# Fitting a minibinder to a Bacillaceae kinase

A kinase cleft poses a mixed chemical problem. Greasy side chains, exposed backbone groups and charges of both signs lie close together, and a binder has to repay the cost of stripping water from each polar group it covers. The target here was a kinase from the Bacillaceae, and the binder was a 66-residue miniprotein with two helices joined by a long loop.

Target sequence: MEDFKSICVIEGIKKVDVIKNPTSFPLIGKGAQGAVFKISSDKCVKICAKPEYAVKEGNVLKIAQESPTIPRLYEVGQNYIIMEYLEGPTLFQYLESGGVLSEKLMRQILFVLKEMKRLKFTRLDADLRHIIVTKEEELKVIDHYSSYTRIRNRPELIFKGFKKLGLLPLFLEKLKEMDPESYMEWKDL

Starting binder: QPLTKEEAEYLLRQIIRYLTGDDPDDKKDWRYSSSGSEGDPDDEERARRKFREFLPKLLQYLLDNQ

Structure prediction before any mutation:
């Protein structure tokens, strides 16, 4: 019914500015390239400040669709991307609210990182605020604009997130048990 | 190309938000930000680049309209 193409987003310094939203679609996030609006129970739209932003992130999503860690892509338009809206908390929220850093959750975090390597992302990292815990207790990663253009060989933001939560010692203990090679590579982060 | 008054006001608003860190639309619990990580050097470098782009345009407007 409502036309999200009437939403106007322009480039700012750190994050875009939504200068016009005549729709009832709620703003659920914004960043350097665009703003995200929930358009249904299972879909959201990212309205980009420039068409090339939609092209670049859309191309990452198209390449990565075969991975279960990537949101389903429905459409890439001139300045927008329609993708799966993910129910559930961010991993940061989940852990902050008392969620358990279980062996299962550790496997899923390591699986996310392994999938980034398999997809040949040059950015082998994600912010815990960009990892969504689905109600099947599986992990999906949002924010893919820079997945092939940033170079980050170690999961620095994941470590910063665990440090901020006061959980880094526990994370390292479990990492040492479950993936000692990665532990040895990353323990000084 | 000369800025309109509206464009200059927009640049000023963005510069103030950047320098103060006070963006009323920026909620910490939002999940769908494409660059919301505190202290990420890549995000900070991009922001500095945009600031260097925006500030001279605003200053030129102010000089031209004194």
């Amino acid at each position: 019914m409502e036309d999200f193409k009437s939403i106007c987003v322009i480039e700012g310094i750190k994050k875009v500015d939504v200068i016009k939203n005549p729709t009832s679609f709620p703003l659920i996030g914004k960043g350097a390239q665009g703003a995200v609006f929930k358009i249904s129970s299972d879909k959201c739209v990212k309205i980009c400040a420039k068409p090339e932003y939609a092209v670049k992130e859309g191309n990452v999503l198209k390449i990565a669709q075969e991975s279960p860690t990537i949101p389903r892509l429905y459409e890439v338009g001139q300045n927008y991307i329609i993708m799966e809206y993910l129910e559930g908390p961010t991993l940061f929220q989940y852990l902050e609210s008392g969620g358990v850093l279980s062996e299962k959750l550790m496997r899923q975090i390591l699986f996310v990182l392994k999938e980034m390597k398999r997809l040949k992302f040059t950015r082998l990292d994600a912010d815990l605020r960009h990892i969504i815990v689905t109600k099947e207790e599986e992990l999906k990663v949002i924010d893919h604009y820079s997945s092939y253009t940033r170079i980050r060989n170690r999961p620095e933001l994941i470590f910063k997130g665990f440090k901020k939560l006061g959980l880094l010692p526990l994370f390292l203990e479990k990492l040492k048990e479950m993936d000692p090679e990665s532990y040895m590579e990353w323990k000084d982060l | 190309q000369p800025l309109t008054k509206e464009e200059a006001e927009y640049l000023l608003r963005q510069i103030i938000r950047y320098l103060t860190g006070d963006d009323p639309d920026d909620k910490k619990d939002w999940r769908y930000s494409s660059s919301g990580s505190e202290g990420d050097p890549d995000d900070e470098e991009r922001a500095r680049r945009k600031f260097r782009e925006f500030l001279p345009k605003l200053l030129q407007y102010l000089l031209d309209n004194q």

All structures and binding outcomes described here were predicted, and none was measured.

In the starting model, the helices lay against the target's N-terminal stretch from Ile10 to Asp17, while the loop ran past the hinge around target Tyr85 and through the cleft. Each candidate was made from the best design so far, the incumbent, and compared with it. Mutations always refer to the binder.

## The hinge and the Ile13 patch

Arg31→Lys + Ser35→Ile, both in the loop, left predicted binding about level. Lysine kept arginine's hydrogen bonds to target Tyr85 and the backbone of Leu86 and Gly88, as suits another long, positive donor. Ile35 gave up serine's bond to the target's Ala32 backbone and made only glancing contact. The starting design remained the incumbent.

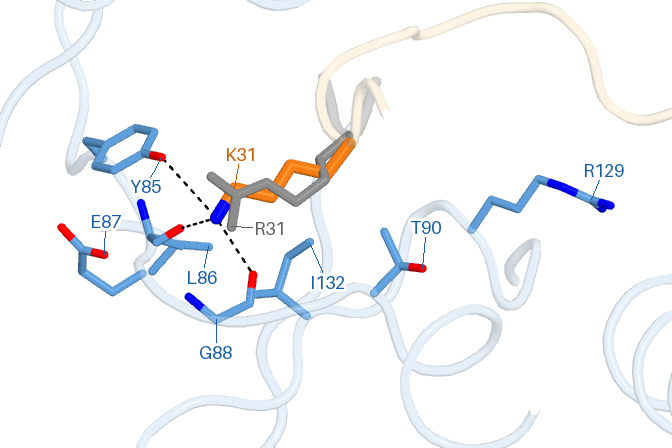
Arg31→Lys near target Tyr85, Leu86 and Gly88, with the old side chain in gray, the new one in orange and target residues in blue. Here and below, any dashes link polar atoms that lie close in one sampled model; a bond that most other predictions lack is treated as absent in the text.

Lys28→Trp + Arg31→Asn also made no appreciable predicted difference and was not kept. Loop position 28 had no stable partner before or after. The shorter Asn31 retained only the bond to the target's Gly88 backbone, so arginine's fuller set of hinge contacts appeared dispensable.

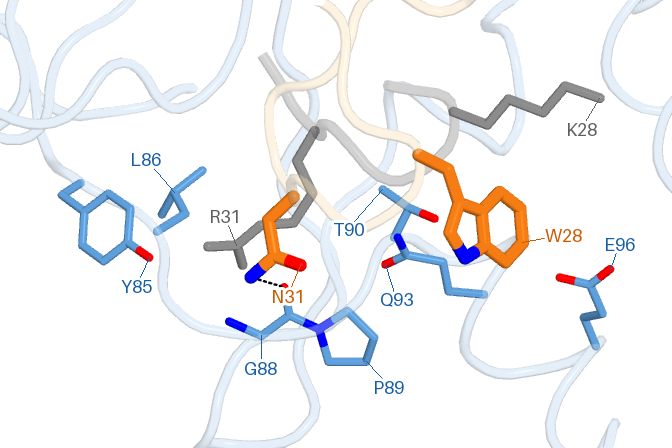
Arg31→Asn and Lys28→Trp, shown with target Tyr85, Gly88 and Gln93.

Tyr18→Leu + Phe51→Trp gave a large predicted loss. Tyr18 in the first helix had rested on target Ile13 and Lys14, and Phe51 in the second on the same isoleucine. The candidate could not be placed reliably. Shrinking one side chain while enlarging the other may have spoiled their fit around Ile13, but neither could be blamed individually.

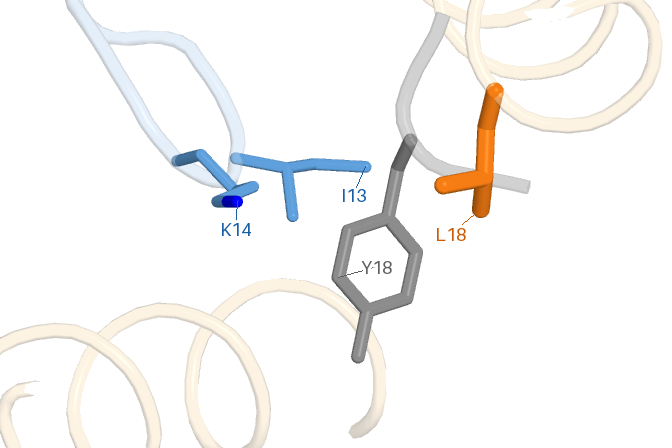
Tyr18→Leu beside target Ile13 and Lys14, with the variant laid onto the earlier design's pose.

Ser34→Ala + Ala47→Val was expected to be a weaker binder. Both original residues had only grazed the target. In the loop, Ala34 gained a backbone hydrogen bond to target Lys30 and contact with Gly31; in the second helix, Val47 pressed against target Lys14. Meanwhile binder Gln14 lost its packing on target Gly12 and Ile13. The bulkier valine may have disturbed the seating of the helices, although the pair left that unproven.

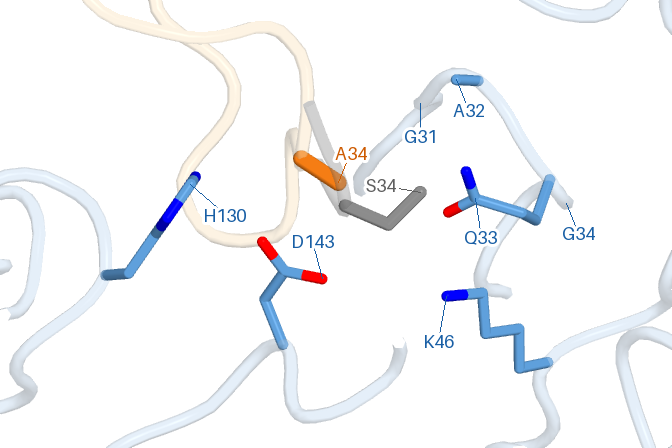
Ser34→Ala among target Gly31, Ala32, Gly34 and Asp143.

Ser37→Leu was neutral in prediction and was set aside. The loop serine had hydrogen-bonded to target Asp127. Leucine reached that residue through its backbone instead and leaned on target Phe92 and Arg129, apparently an even trade of polar contact for packing.

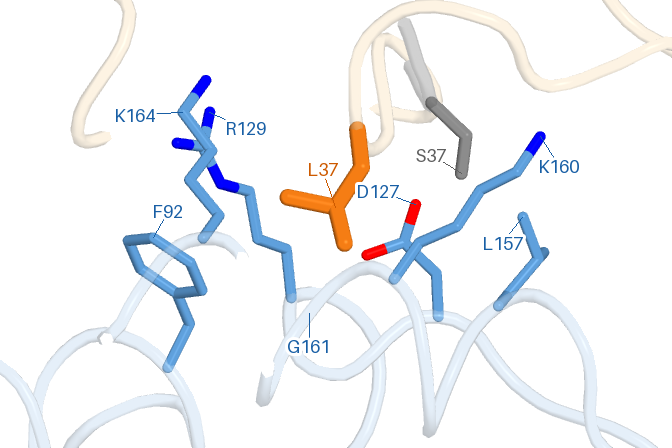
Ser37→Leu with target Phe92, Asp127 and Arg129.

## The N-terminal stretch and the residues facing it

Tyr10→His + Asp26→Val produced a predicted gain and became the incumbent. In the first helix, histidine kept tyrosine's packing on target Ile10 and Asp17 and its bond to the Glu11 backbone, and added a hydrogen bond to Asp17, a natural partner for an imidazole. In the loop, Val26 still lay against target Lys15 but gave up aspartate's salt bridge, while neighbouring binder Asp25 found target Lys30. Either mutation could have supplied the benefit.

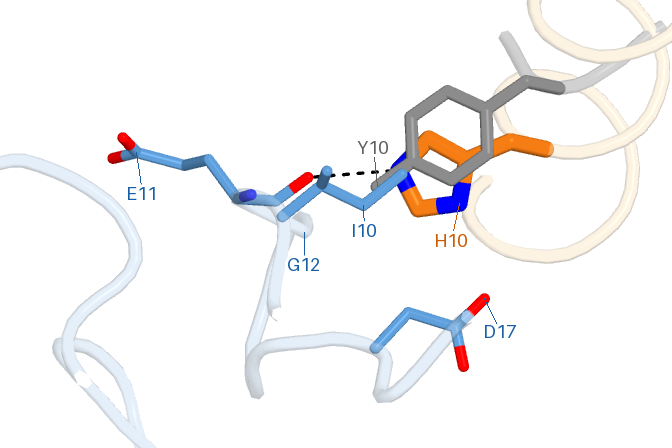
Tyr10→His beside target Ile10, Glu11 and Asp17.

With Tyr18→Asp + Lys28→Phe came a large predicted loss, and no dependable pose. Lys28 had merely brushed target Gln93 and had tolerated an aromatic replacement before, so suspicion fell on position 18. Aspartate offered a short, charged group where a ring had covered target Ile13 and Lys14.

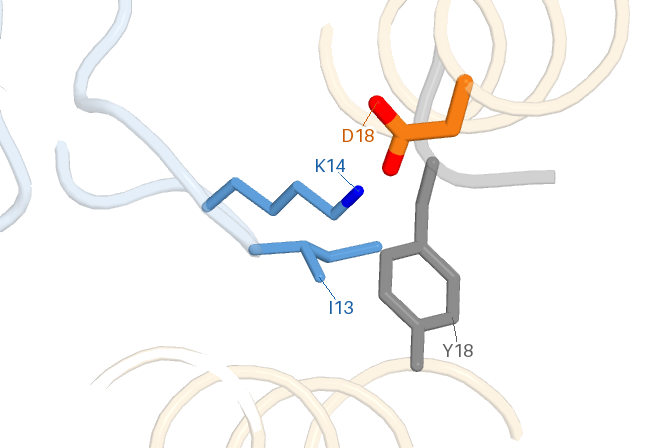
Tyr18→Asp with target Ile13 and Lys14.

Arg31→Lys + Lys50→Glu was expected to be a much weaker binder. Lys31 still bonded to the hinge backbone, though no longer to target Tyr85. In the second helix, Glu50 stayed on target Ile13 and bonded to the Lys14 backbone, but forfeited lysine's salt bridge to Glu11. Binder Arg46 lost its own bridge to Glu11, and binder Tyr18 slipped off target Lys14. Since Lys31 had been tolerated earlier, the charge reversal was the likelier cause.

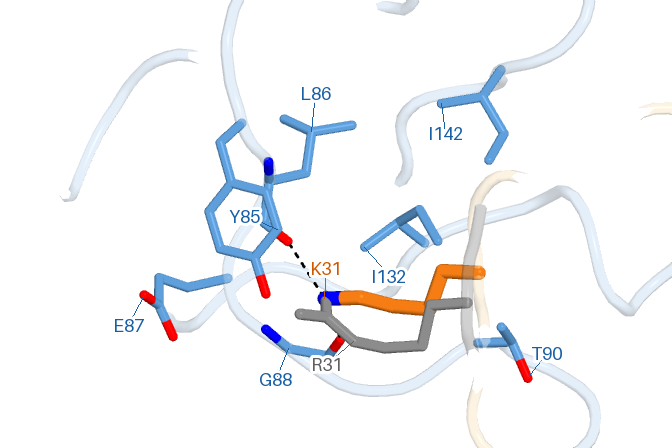
Arg31→Lys near target Tyr85, Leu86, Gly88 and Thr90.

For Arg46→Glu, predicted binding hardly moved, and the incumbent stood. This second-helix arginine had bridged to target Glu11 and bonded to the backbone of Ile13 and Ala32, whereas glutamate only skimmed target Arg150. The contacts did not explain why so much could be surrendered so cheaply.

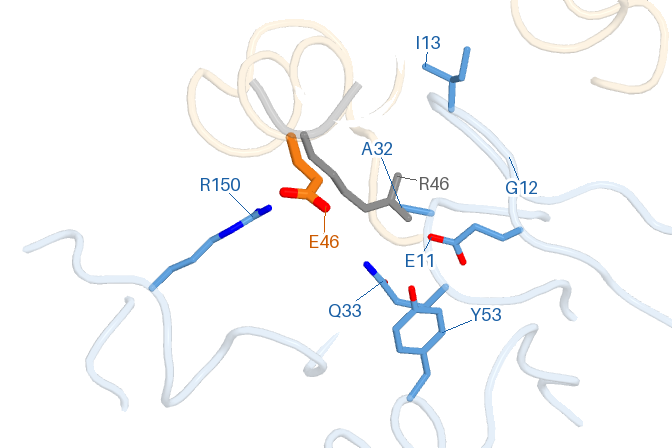
Arg46→Glu with target Glu11, Ile13, Ala32 and Arg150.

Lys50→Pro brought a large predicted loss on its own, leaving no credible binding pose. Proline could not reproduce lysine's packing on target Ile13 or its salt bridge to Glu11. It also lacks the amide hydrogen that a helix needs, so distortion of the second helix may have compounded the damage.

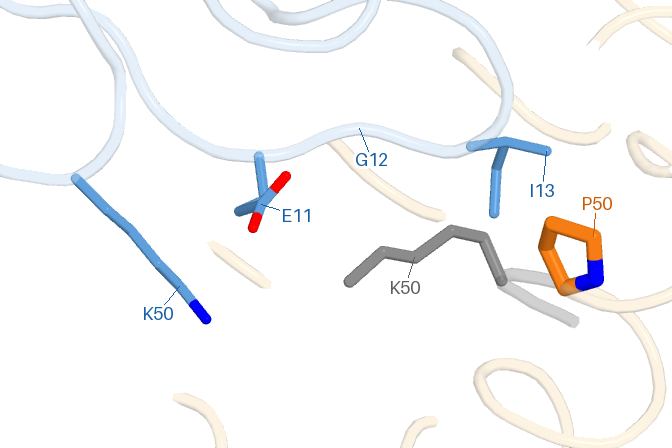
Lys50→Pro near target Glu11, Gly12, Ile13 and Lys50.

The prediction for Tyr18→Phe + Ala47→Met was a loss. Without the hydroxyl, the ring at 18 held target Ile13 but let go of Lys14. Met47 packed against both, where alanine had scarcely reached them. As with valine, extra bulk at 47 accompanied a poorer result, but the missing hydroxyl was an equally plausible cause.

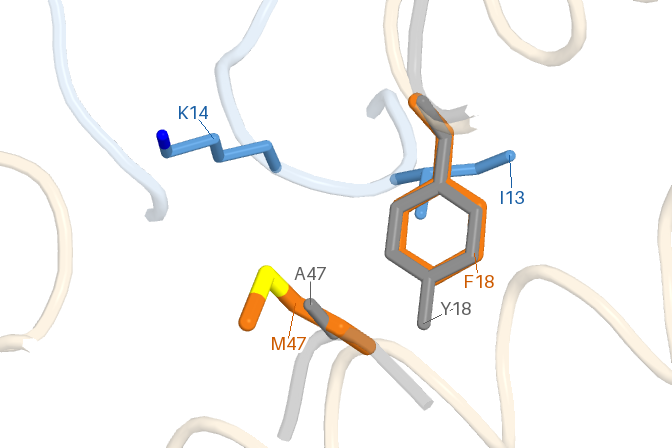
Tyr18→Phe and Ala47→Met around target Ile13 and Lys14.

Ile15→Val + Arg31→Lys yielded neither a predicted gain nor a loss and was not adopted. Position 15 in the first helix sat at the fringe of target Ile13 with either side chain. Lys31 again kept the backbone bonds to target Leu86 and Gly88, strengthening the case against Glu50 in the earlier pairing.

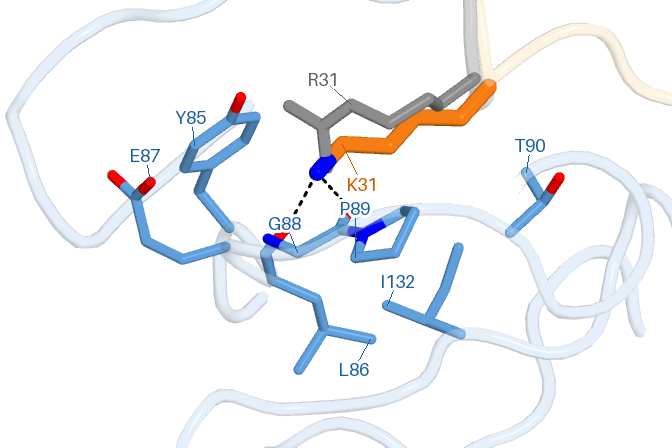
Arg31→Lys alongside target Tyr85, Leu86, Gly88 and Ile132.

## The cleft and its rims

Ser35→Gly + Gly39→Asp was expected to be a stronger binder and took over as the incumbent. Gly35 lost serine's bond to the target's Ala32 backbone. Asp39 kept the loop's backbone bond to target Lys160 and formed a salt bridge with Lys164, which binder Glu38 relinquished. A better-placed acid on this basic rim could have helped, as could glycine's conformational freedom; the two were not separated.

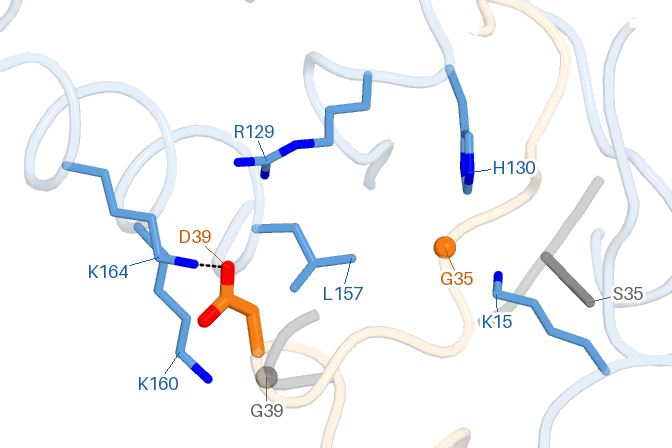
Ser35→Gly and Gly39→Asp with target His130, Lys160 and Lys164, the old binder laid onto the new pose.

Arg13→Asp + Gly35→Asp resulted in a predicted loss. In the first helix, a salt bridge to target Asp17 became a close meeting of two acids. Asp35 came only faintly into contact with target Lys15 and Arg129, forming no bridge in return. Repulsion at Asp17 was the simplest reading, although an unpaired charge in the loop may have contributed.

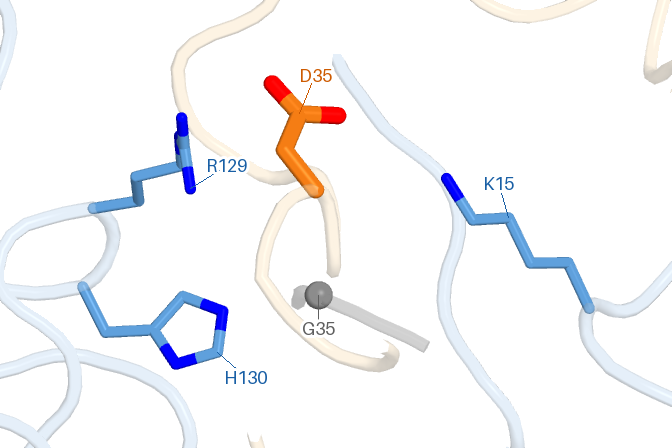
Gly35→Asp near target Lys15, Arg129 and His130.

A predicted loss followed Tyr32→His + Asp40→Asn, both in the loop. Tyr32 had nestled among target Ile28, Val36, Tyr85 and Ile142 and bonded to the Leu86 backbone, roughly where a kinase holds adenine. The smaller, more polar histidine reached only Ile28 and Val36. Asn40 stayed on target Leu157 but, lacking a charge, lost the bridges to Arg150 and Arg152. Either deficit could have accounted for the result.

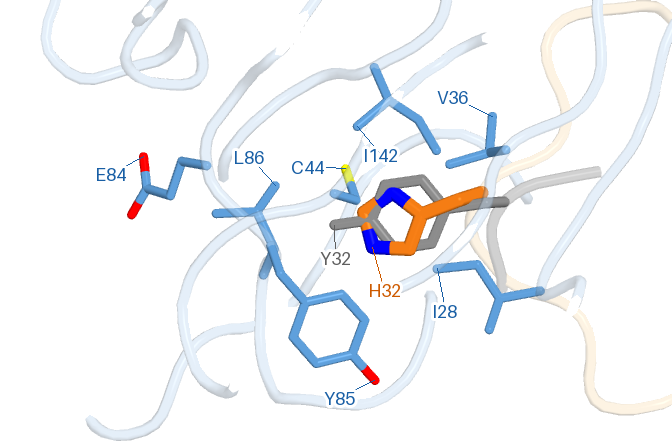
Tyr32→His among target Ile28, Val36, Tyr85, Leu86 and Ile142.

Tyr18→Trp, made alone, was expected to be a weaker binder. The indole still touched target Ile13 and Lys14, but binder Asp40 and Asp43 lost their bridges to target Arg150. The larger ring may have shifted the binder slightly; the local contacts themselves offered no explanation.

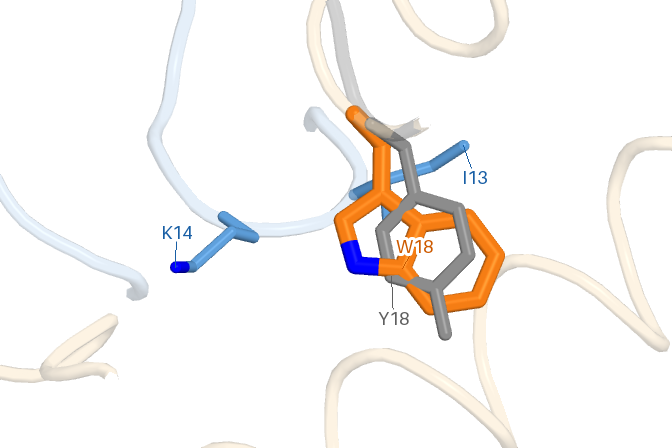
Tyr18→Trp against target Ile13 and Lys14.

Ser34→Ala by itself delivered a predicted gain and became the incumbent. Serine had rested on target Asp143. Alanine instead tucked against target Lys30, Gly34, Ala35 and Lys46, with its backbone hydrogen-bonding to Gln33, Gly34 and Lys46. Removing the hydroxyl probably let the loop settle against the target's glycine-rich segment. This pointed to Val47 as the liability in the earlier pair, though the surrounding design had changed since then.

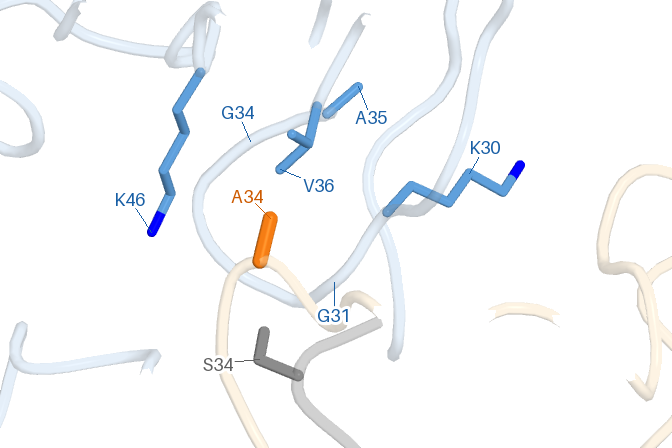
Ser34→Ala with target Lys30, Gly34, Ala35 and Lys46, the old binder laid onto the new pose.

Ala47→Ser left the prediction essentially unchanged and was not kept. Like alanine, serine made only slight contact with target Ile13 and Lys14, consistent with a position that accommodates small side chains.

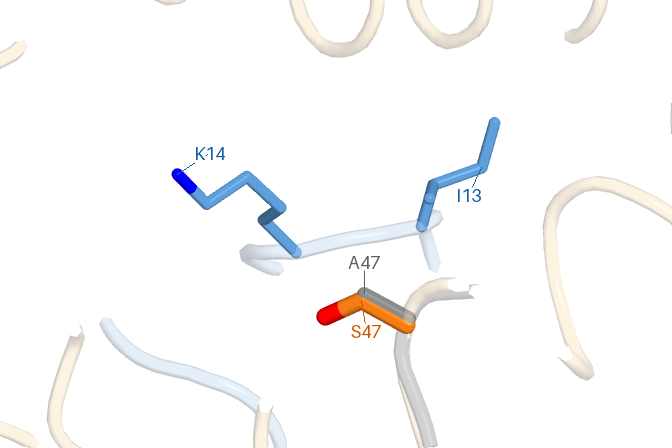
Ala47→Ser beside target Ile13 and Lys14.

## The interface as a whole

The best design carried Tyr10→His + Asp26→Val + Ser34→Ala + Ser35→Gly + Gly39→Asp. It was expected to be a much stronger binder than the starting design, and its interface was modelled with confidence.

Final binder: QPLTKEEAEHLLRQIIRYLTGDDPDVKKDWRYSAGGSEDDPDDEERARRKFREFLPKLLQYLLDNQ

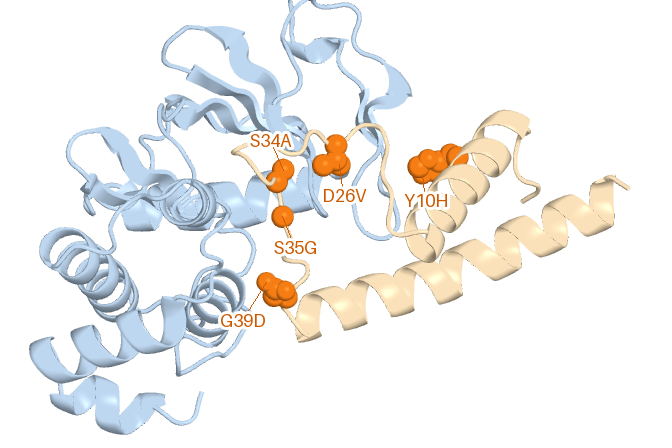
The whole final complex, with the target in pale blue, the binder in pale orange and the side chains that differ from the start as orange spheres.

The predictions favored a close fit around target Ile13, built from binder Tyr18, Lys50, Phe51 and Phe54. Every candidate that replaced Tyr18 or Lys50 fared worse, although only Trp18 and Pro50 were tested alone. Binder position 47 seemed best kept small. Nearby, the target's acids were best met with donors and positive charges: binder His10 and Arg13 for Asp17, and binder Lys50 for Glu11.

In the loop, the favored arrangement had Tyr32 in the hydrophobic pocket by the hinge, alanine at 34 for close backbone pairing, and the acids Asp39 and Asp40 facing the target's Lys164, Arg150 and Arg152. Gly35 and Val26 belonged to improved designs, but their individual worth remained unknown. Binder positions 31, 37 and 46 tolerated substitution despite their hydrogen bonds.

The predictions argued against proline in the second helix and against replacing Tyr18. On the weaker evidence of paired mutations, they also disfavored acids at binder positions 13 and 50, bulk at 47, and shrinking Tyr32 or neutralizing Asp40.